# Reshaping a nanobody against a hemerythrin-like protein

The target is a hemerythrin-like domain-containing protein from the Parcubacteria group.

Target sequence: MMFLEWNDIYSVNIKEIDSQHKNLFSLINKVQFSDKDKPNTKEEINKILDEMNDYAIYHFDTEEKYFKQFNYPKEEEHNGRHREYRDLVKKITEELNTKSIEENISEISNFLKKWWLGHIQNEDMQYSDFLNKNGLY

Starting nanobody, numbered sequentially along the chain: EVQLVESGGGLVQAGGSLRLSCVASGITIDEDILAWYRQPPGNERDWVATIFDSRTVDADSVKGRFTVSRDNAKNTLYLQMNSLEPEDTATYYCWDYDNYIWGQGTLVTVSS

This is the structural model for those sequences.
């Protein structure tokens, strides 16, 4: 059973970006379903967060490339949200040792779910029509 | 009706301090991801600080000078701004990630 399940309501009508969002959902589920009983679970959570960060950078670079290419009017505001994400994840990673395994899994997975759903539905949806008009599907 | 209402803005001299408040009505914000953003005159909104659970993060431009906090009993998000600089002049907005709403903003003007 999925913690975060893809639904077509999350689509921004751009195949490359929808695919990247689906991959981000998969990574969020990996955090939620981490095996808290393994002896090295904190190291594994750290690795998943590094994977999330690397993939998020790749995904943000994809969006930011199109924003620049097509002169998306809200480019700076949208990129600001990407900076917020990077700093929040950095803070979470720095604090892993100050909380229990269960607190880390719960707080991190809930944060990632809320942030990515909110970002996709409220910020990424704003560029859908603009990028479609510029030929991106 | 669901609202976020900012207050506490005003004119302050460089080096001064202000505390901004964001009062929520129609919702409870105690478990929400909450953020402060600011919009300098003639520019787009820019991220300032975020709080979720017991964690806070600040943008590099305000690190060490601004502190975000919340008071669940008052359903209020705060931004304590110290060592203010003229570059901090902006309309400050609160944002609730869980409910997808912005406040109306409060203006902070920092004079040199």

All structures and binding outcomes here are computed predictions, not measurements.

## 1. Asp53 to Glu

Swapping Asp53 to Glu in the binder's CDR2 loop leaves predicted affinity essentially unchanged. Both side chains lie against the target's Glu107, so lengthening the acid preserves the same close pairing of negative charges. The starting design remains the baseline.

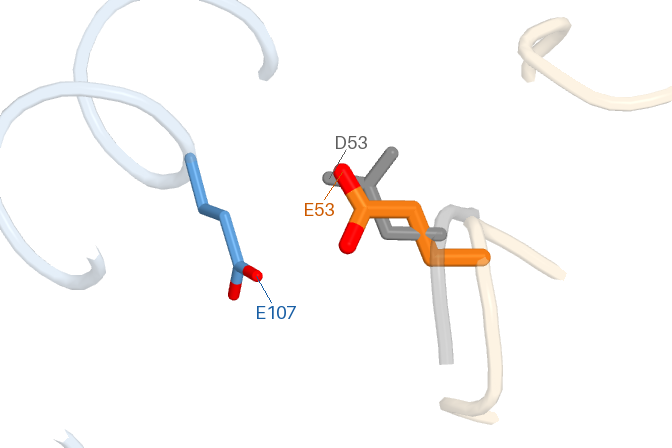
Asp53 to Glu beside target Glu107, with the old side chain gray, the new one orange and the target residue blue. Dashes in these pictures mark polar contacts in a single prediction; a bond that most other predictions lack is treated as absent in the text.

## 2. Val57 to Tyr

Changing Val57 to Tyr in CDR2 brings a large predicted gain. Valine touches the target's Leu88 and Lys91; tyrosine keeps both and reaches along the same helix to Ile92 and Glu95. The ring probably buries surface that valine is too short to cover. Among other adjustments, binder Asp60 gains a salt bridge to target Lys91, while binder Tyr97 loses a hydrogen bond to target Glu84. This mutant becomes the baseline.

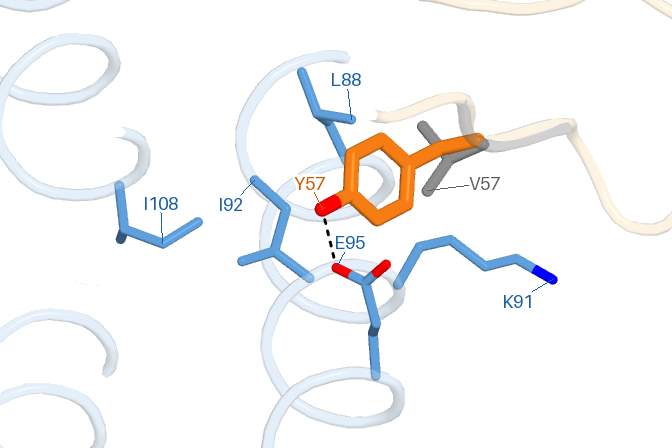
Val57 to Tyr, with the old binder superimposed on the new pose, near target Leu88, Lys91, Ile92 and Glu95.

## 3. Phe52 to Val

With Phe52 to Val, also in CDR2, predicted affinity decreases sharply. Phenylalanine rests against the target's hydrophobic Ile92 and Phe111, whereas valine reaches only the charged Glu107. Giving up that nonpolar packing is the likely cost, and Phe52 stays.

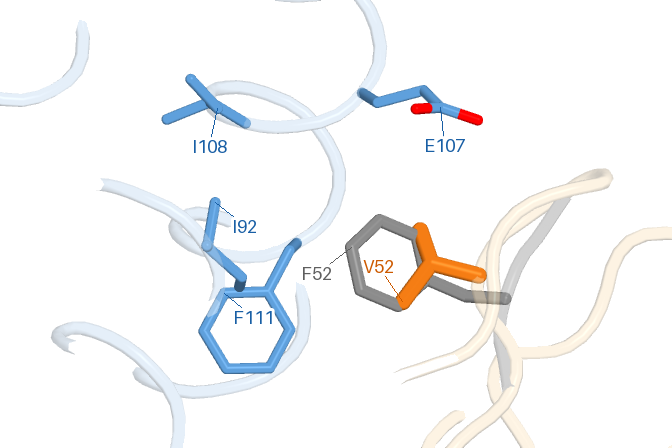
Phe52 to Val among target Ile92, Glu107, Ile108 and Phe111.

## 4. Ile33 to Leu

The CDR1 swap Ile33 to Leu is computed to be unfavorable. Leucine keeps isoleucine's contacts with target Phe111 and Lys114 and adds Trp115. Elsewhere, however, binder Arg55 loses its contact with target Ile108, and binder Trp95 parts from target Arg81. Moving the side chain's branch point may unsettle the surrounding fit, and the baseline keeps Ile33.

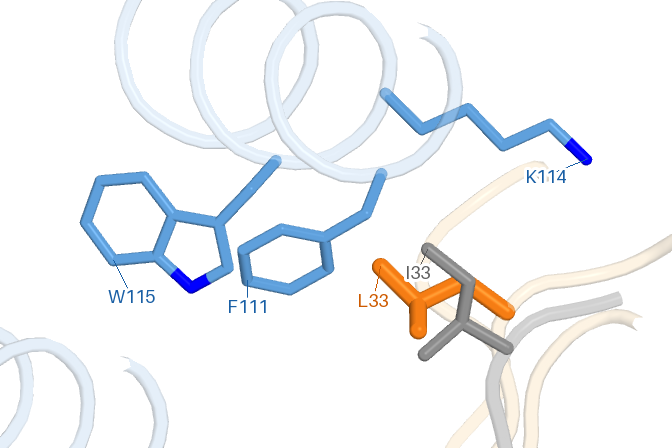
Ile33 to Leu beside target Phe111, Lys114 and Trp115.

## 5. Tyr57 to Gln

The Tyr57 to Gln mutant is expected to be a much weaker binder. Tyrosine spans target Leu88, Lys91, Ile92 and Glu95, but the mutant cannot be placed reliably on the target, so its contacts are unknown. A flexible, polar amide is plausibly a poor substitute for a broad ring on this partly hydrophobic surface. Tyr57 is retained.

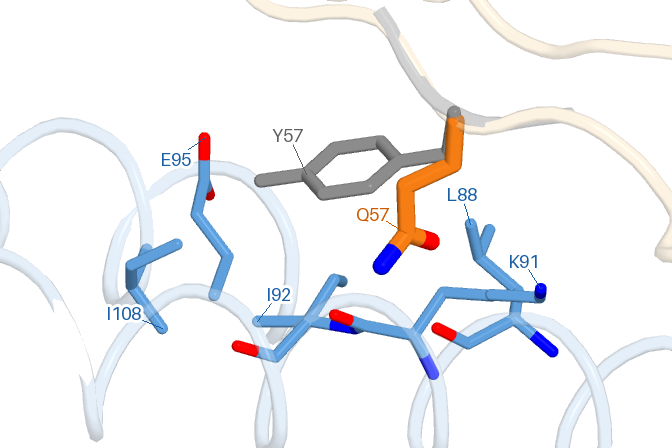
Tyr57 to Gln, with the mutant superimposed on the earlier pose, near target Leu88, Lys91, Ile92 and Glu95.

## 6. Phe52 to Trp

A large predicted loss follows the swap of Phe52 to Trp. Tryptophan still meets target Ile92 and Phe111 and also reaches Glu107 and Ile108, so the contacts alone do not explain the result. Taken with the valine mutant, it suggests a site that suits phenylalanine's particular size and shape. The swap is dropped.

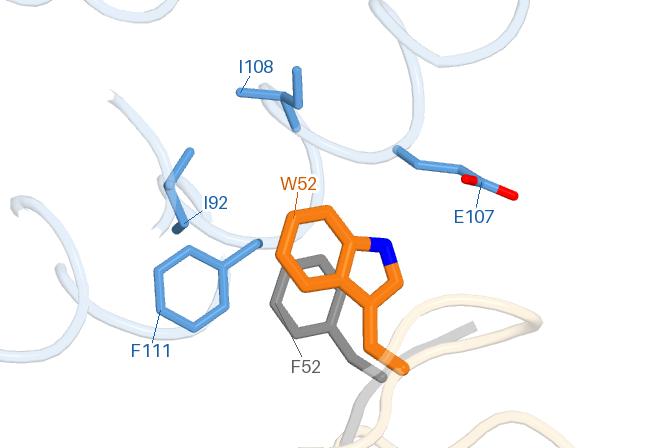
Phe52 to Trp among target Ile92, Glu107, Ile108 and Phe111.

## 7. Ser54 to Arg

Changing Ser54 to Arg in CDR2 makes little difference to predicted affinity. Serine only grazes the target's Glu107, and arginine finds no lasting partner. A positive charge near an acid apparently offers little unless the two actually pair. The baseline stands.

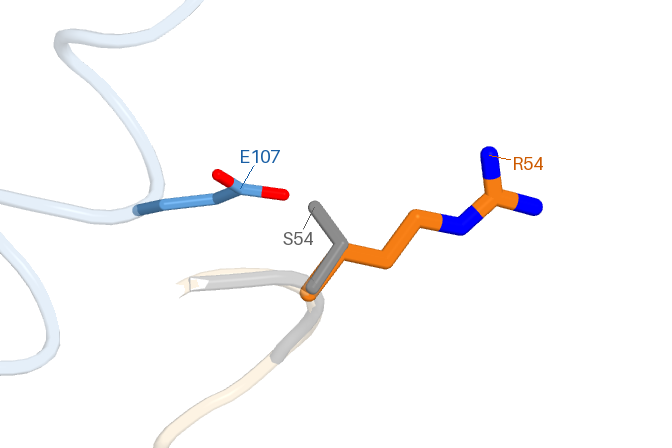
Ser54 to Arg near target Glu107.

## 8. Asp58 to Tyr

The CDR2 swap Asp58 to Tyr is computed to be neutral. Either side chain merely brushes target Lys91, so this ring covers little of the target, unlike its neighbor at position 57. A salt bridge appears between binder Lys63 and target Glu95 without evident benefit, and Asp58 stays.

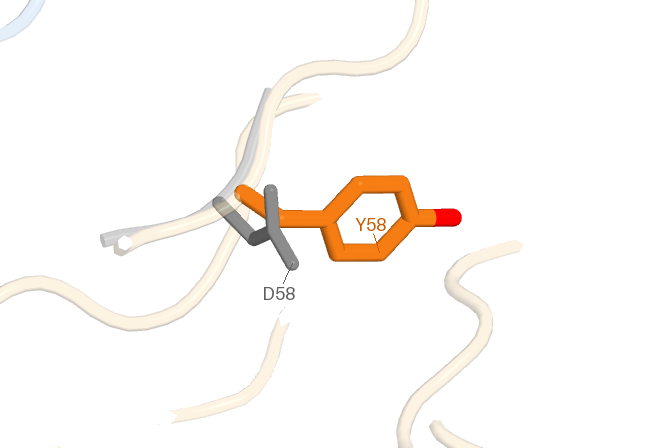
Asp58 to Tyr, with no target residue near enough to draw.

## 9. Arg55 to Phe

Predicted affinity decreases steeply with Arg55 to Phe in CDR2. Arginine hydrogen-bonds to target Asn104, forms a salt bridge with Glu107 and leans on Ile108. Phenylalanine touches Asn104 and Glu107 but cannot supply either polar bond, which probably accounts for much of the loss. Binder Phe52 also slips away from target Ile92. The baseline is unchanged.

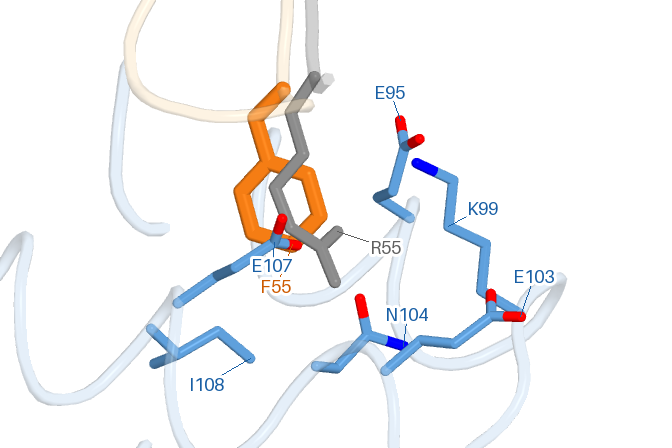
Arg55 to Phe near target Lys99, Asn104, Glu107 and Ile108.

## 10. Phe52 to Thr

Swapping Phe52 to Thr is computed to be strongly unfavorable. Threonine makes a hydrogen bond to target Glu107 but gives up the ring's contacts with Ile92 and Phe111. As with valine, a short side chain seems unable to cover the hydrophobic patch, and the new bond does not compensate. Phe52 is kept.

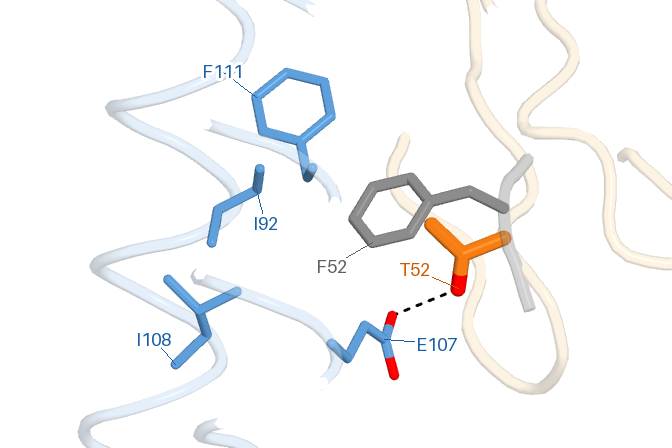
Phe52 to Thr among target Ile92, Glu107, Ile108 and Phe111.

## 11. Ser54 to Trp

The Ser54 to Trp mutant is expected to be a weaker binder. Tryptophan hydrogen-bonds to target Glu107, which serine hardly reaches, so the contacts give no clear reason for the loss. Since flexible arginine is tolerated here, the indole's rigid bulk may be the difficulty. Serine stays.

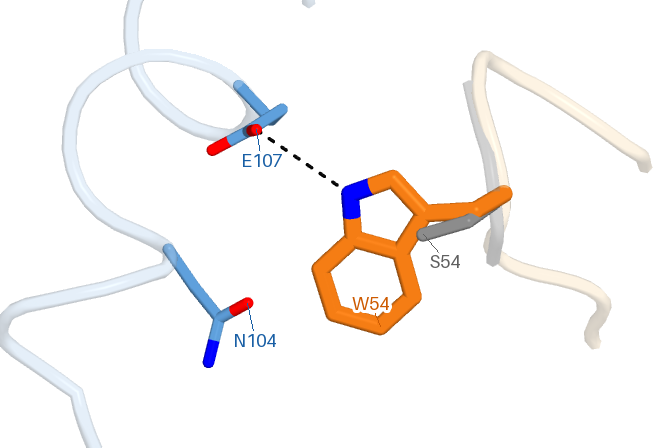
Ser54 to Trp beside target Asn104 and Glu107.

## 12. Asp32 to Tyr

With Asp32 to Tyr in CDR1, predicted affinity holds about steady. Both residues make only glancing contact with target Lys114, suggesting that this position is too peripheral for either the charge or the ring to matter much. The swap is not carried forward.

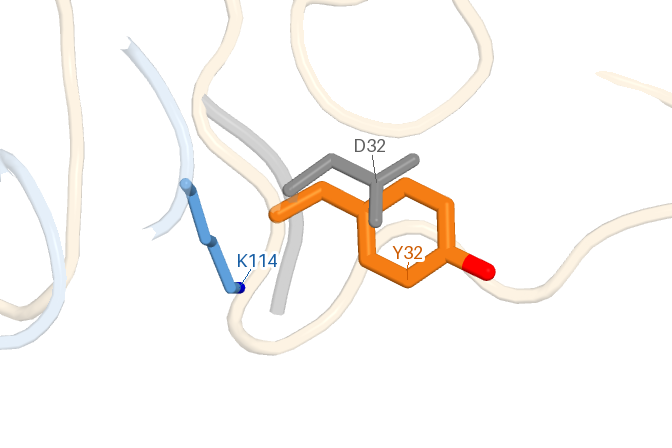
Asp32 to Tyr near target Lys114.

## 13. Arg55 to Thr

Predicted affinity increases with Arg55 to Thr. Threonine gives up the salt bridge to target Glu107 and the contact with Ile108, but it hydrogen-bonds to both Asn104 and Glu107 and sits against Lys99. Comparison with arginine and phenylalanine suggests that this site needs polar bonding more than positive charge, and that a compact hydroxyl-bearing side chain supplies it well.

The interface also adjusts elsewhere: the backbone of binder Arg45 gains a hydrogen bond to target Arg83, while binder Phe52 leaves target Ile92. This mutant, carrying Thr55 and Tyr57, becomes the baseline.

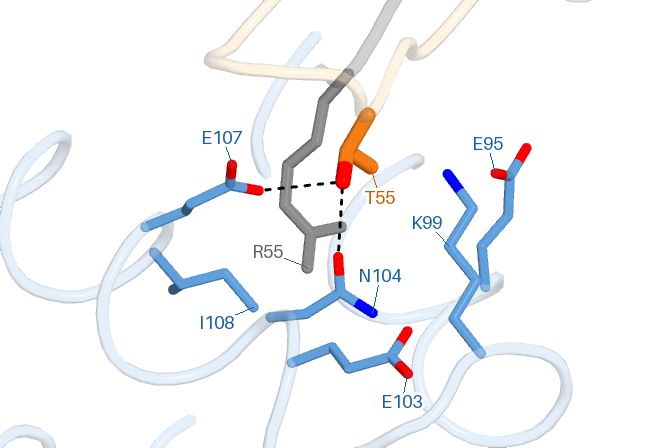
Arg55 to Thr near target Lys99, Asn104, Glu107 and Ile108.

## 14. Asp53 to Glu

On the Thr55 baseline, Asp53 to Glu gives a large predicted loss. Asp53 now shares a backbone hydrogen bond with target Glu107; glutamate loses that bond while remaining near the like charge. Binder Arg45 also loses its bonds to target Arg83 and Glu84. The same swap is neutral in the starting design, so its cost appears to depend on the arrangement of the surrounding loop. Asp53 stays.

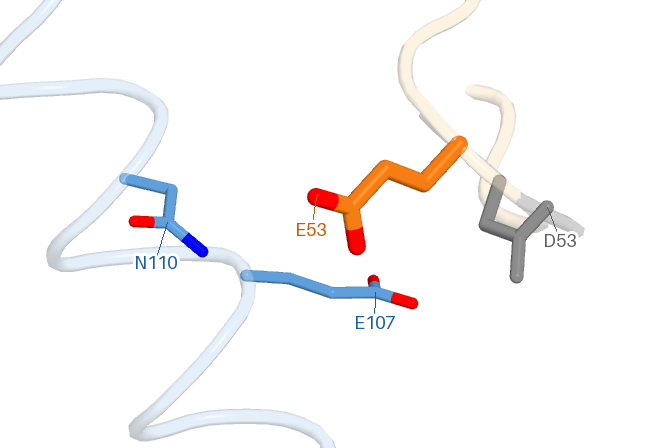
Asp53 to Glu beside target Glu107 and Asn110.

## 15. Phe52 to Val

On the same baseline, Phe52 to Val is computed to be highly unfavorable. The ring now lies against target Glu107 and Phe111, and valine keeps only Glu107. Because target Ile92 is no longer involved, the result points to Phe111 as an important partner, although binder Arg45 again loses its bonds to target Arg83 and Glu84. Phenylalanine is retained.

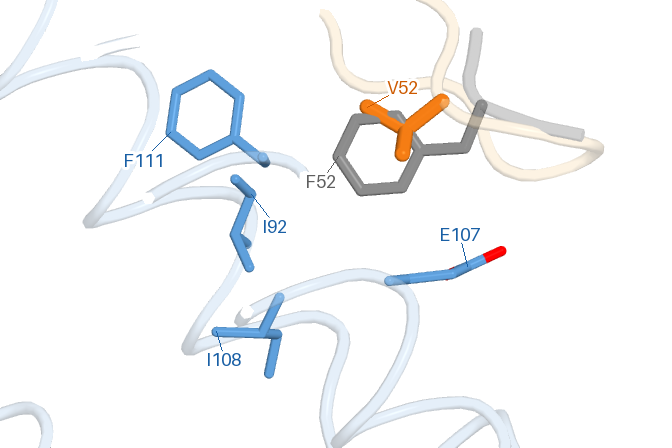
Phe52 to Val with target Ile92, Glu107, Ile108 and Phe111.

## 16. Asp98 to Leu

The CDR3 mutant Asp98 to Leu is expected to be a far weaker binder. Aspartate forms a salt bridge with target Lys114. Leucine, similar in shape but uncharged, only skims target Asn122, and the nanobody shifts its pose. The charge pair probably helps hold the binder in position, and the baseline keeps it.

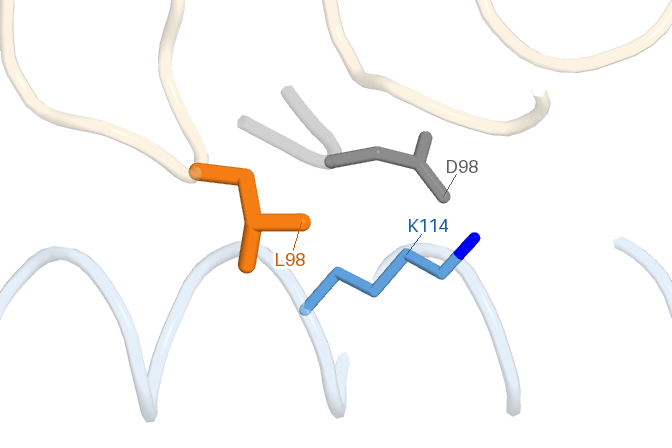
Asp98 to Leu near target Lys114.

## The final design

The best design is mutant 13, which combines Val57 to Tyr with Arg55 to Thr. Its interface is modelled with confidence, and it is expected to be a much stronger binder than the starting nanobody.

Final sequence: EVQLVESGGGLVQAGGSLRLSCVASGITIDEDILAWYRQPPGNERDWVATIFDSTTYDADSVKGRFTVSRDNAKNTLYLQMNSLEPEDTATYYCWDYDNYIWGQGTLVTVSS

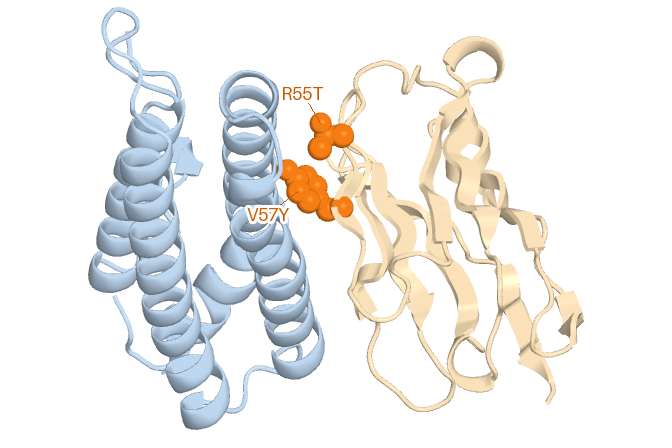
The final complex, with the target pale blue, the binder pale orange and the side chains that differ from the start as orange spheres.

## What this target wants from a binder

The predictions favor closely fitted aromatic rings in CDR2: tyrosine at 57, lying along the target helix from Leu88 to Glu95, and phenylalanine at 52, against target Phe111. They also favor a compact hydrogen-bonding residue at 55, facing target Asn104 and Glu107, and aspartate at 98, paired with target Lys114. Isoleucine is preferred to leucine at 33, and aspartate to glutamate at 53 once Thr55 and Tyr57 are present.

Other binder residues contribute modelled contacts but are untested. Framework Glu44, Arg45 and Asp46 form salt bridges with target Arg83 or Glu84, and Trp47 covers target Leu88. In CDR3, Tyr97 meets target Phe111 and Trp115, while Tyr100 hydrogen-bonds to target Glu123.

The predictions argue against shrinking or enlarging Phe52, trading Tyr57 for glutamine, putting nonpolar residues at 55 or 98, and placing tryptophan at 54. Rings at the peripheral positions 32 and 58 bring no predicted gain. Extra bulk appears to help only where its shape and chemistry match the target surface beneath it.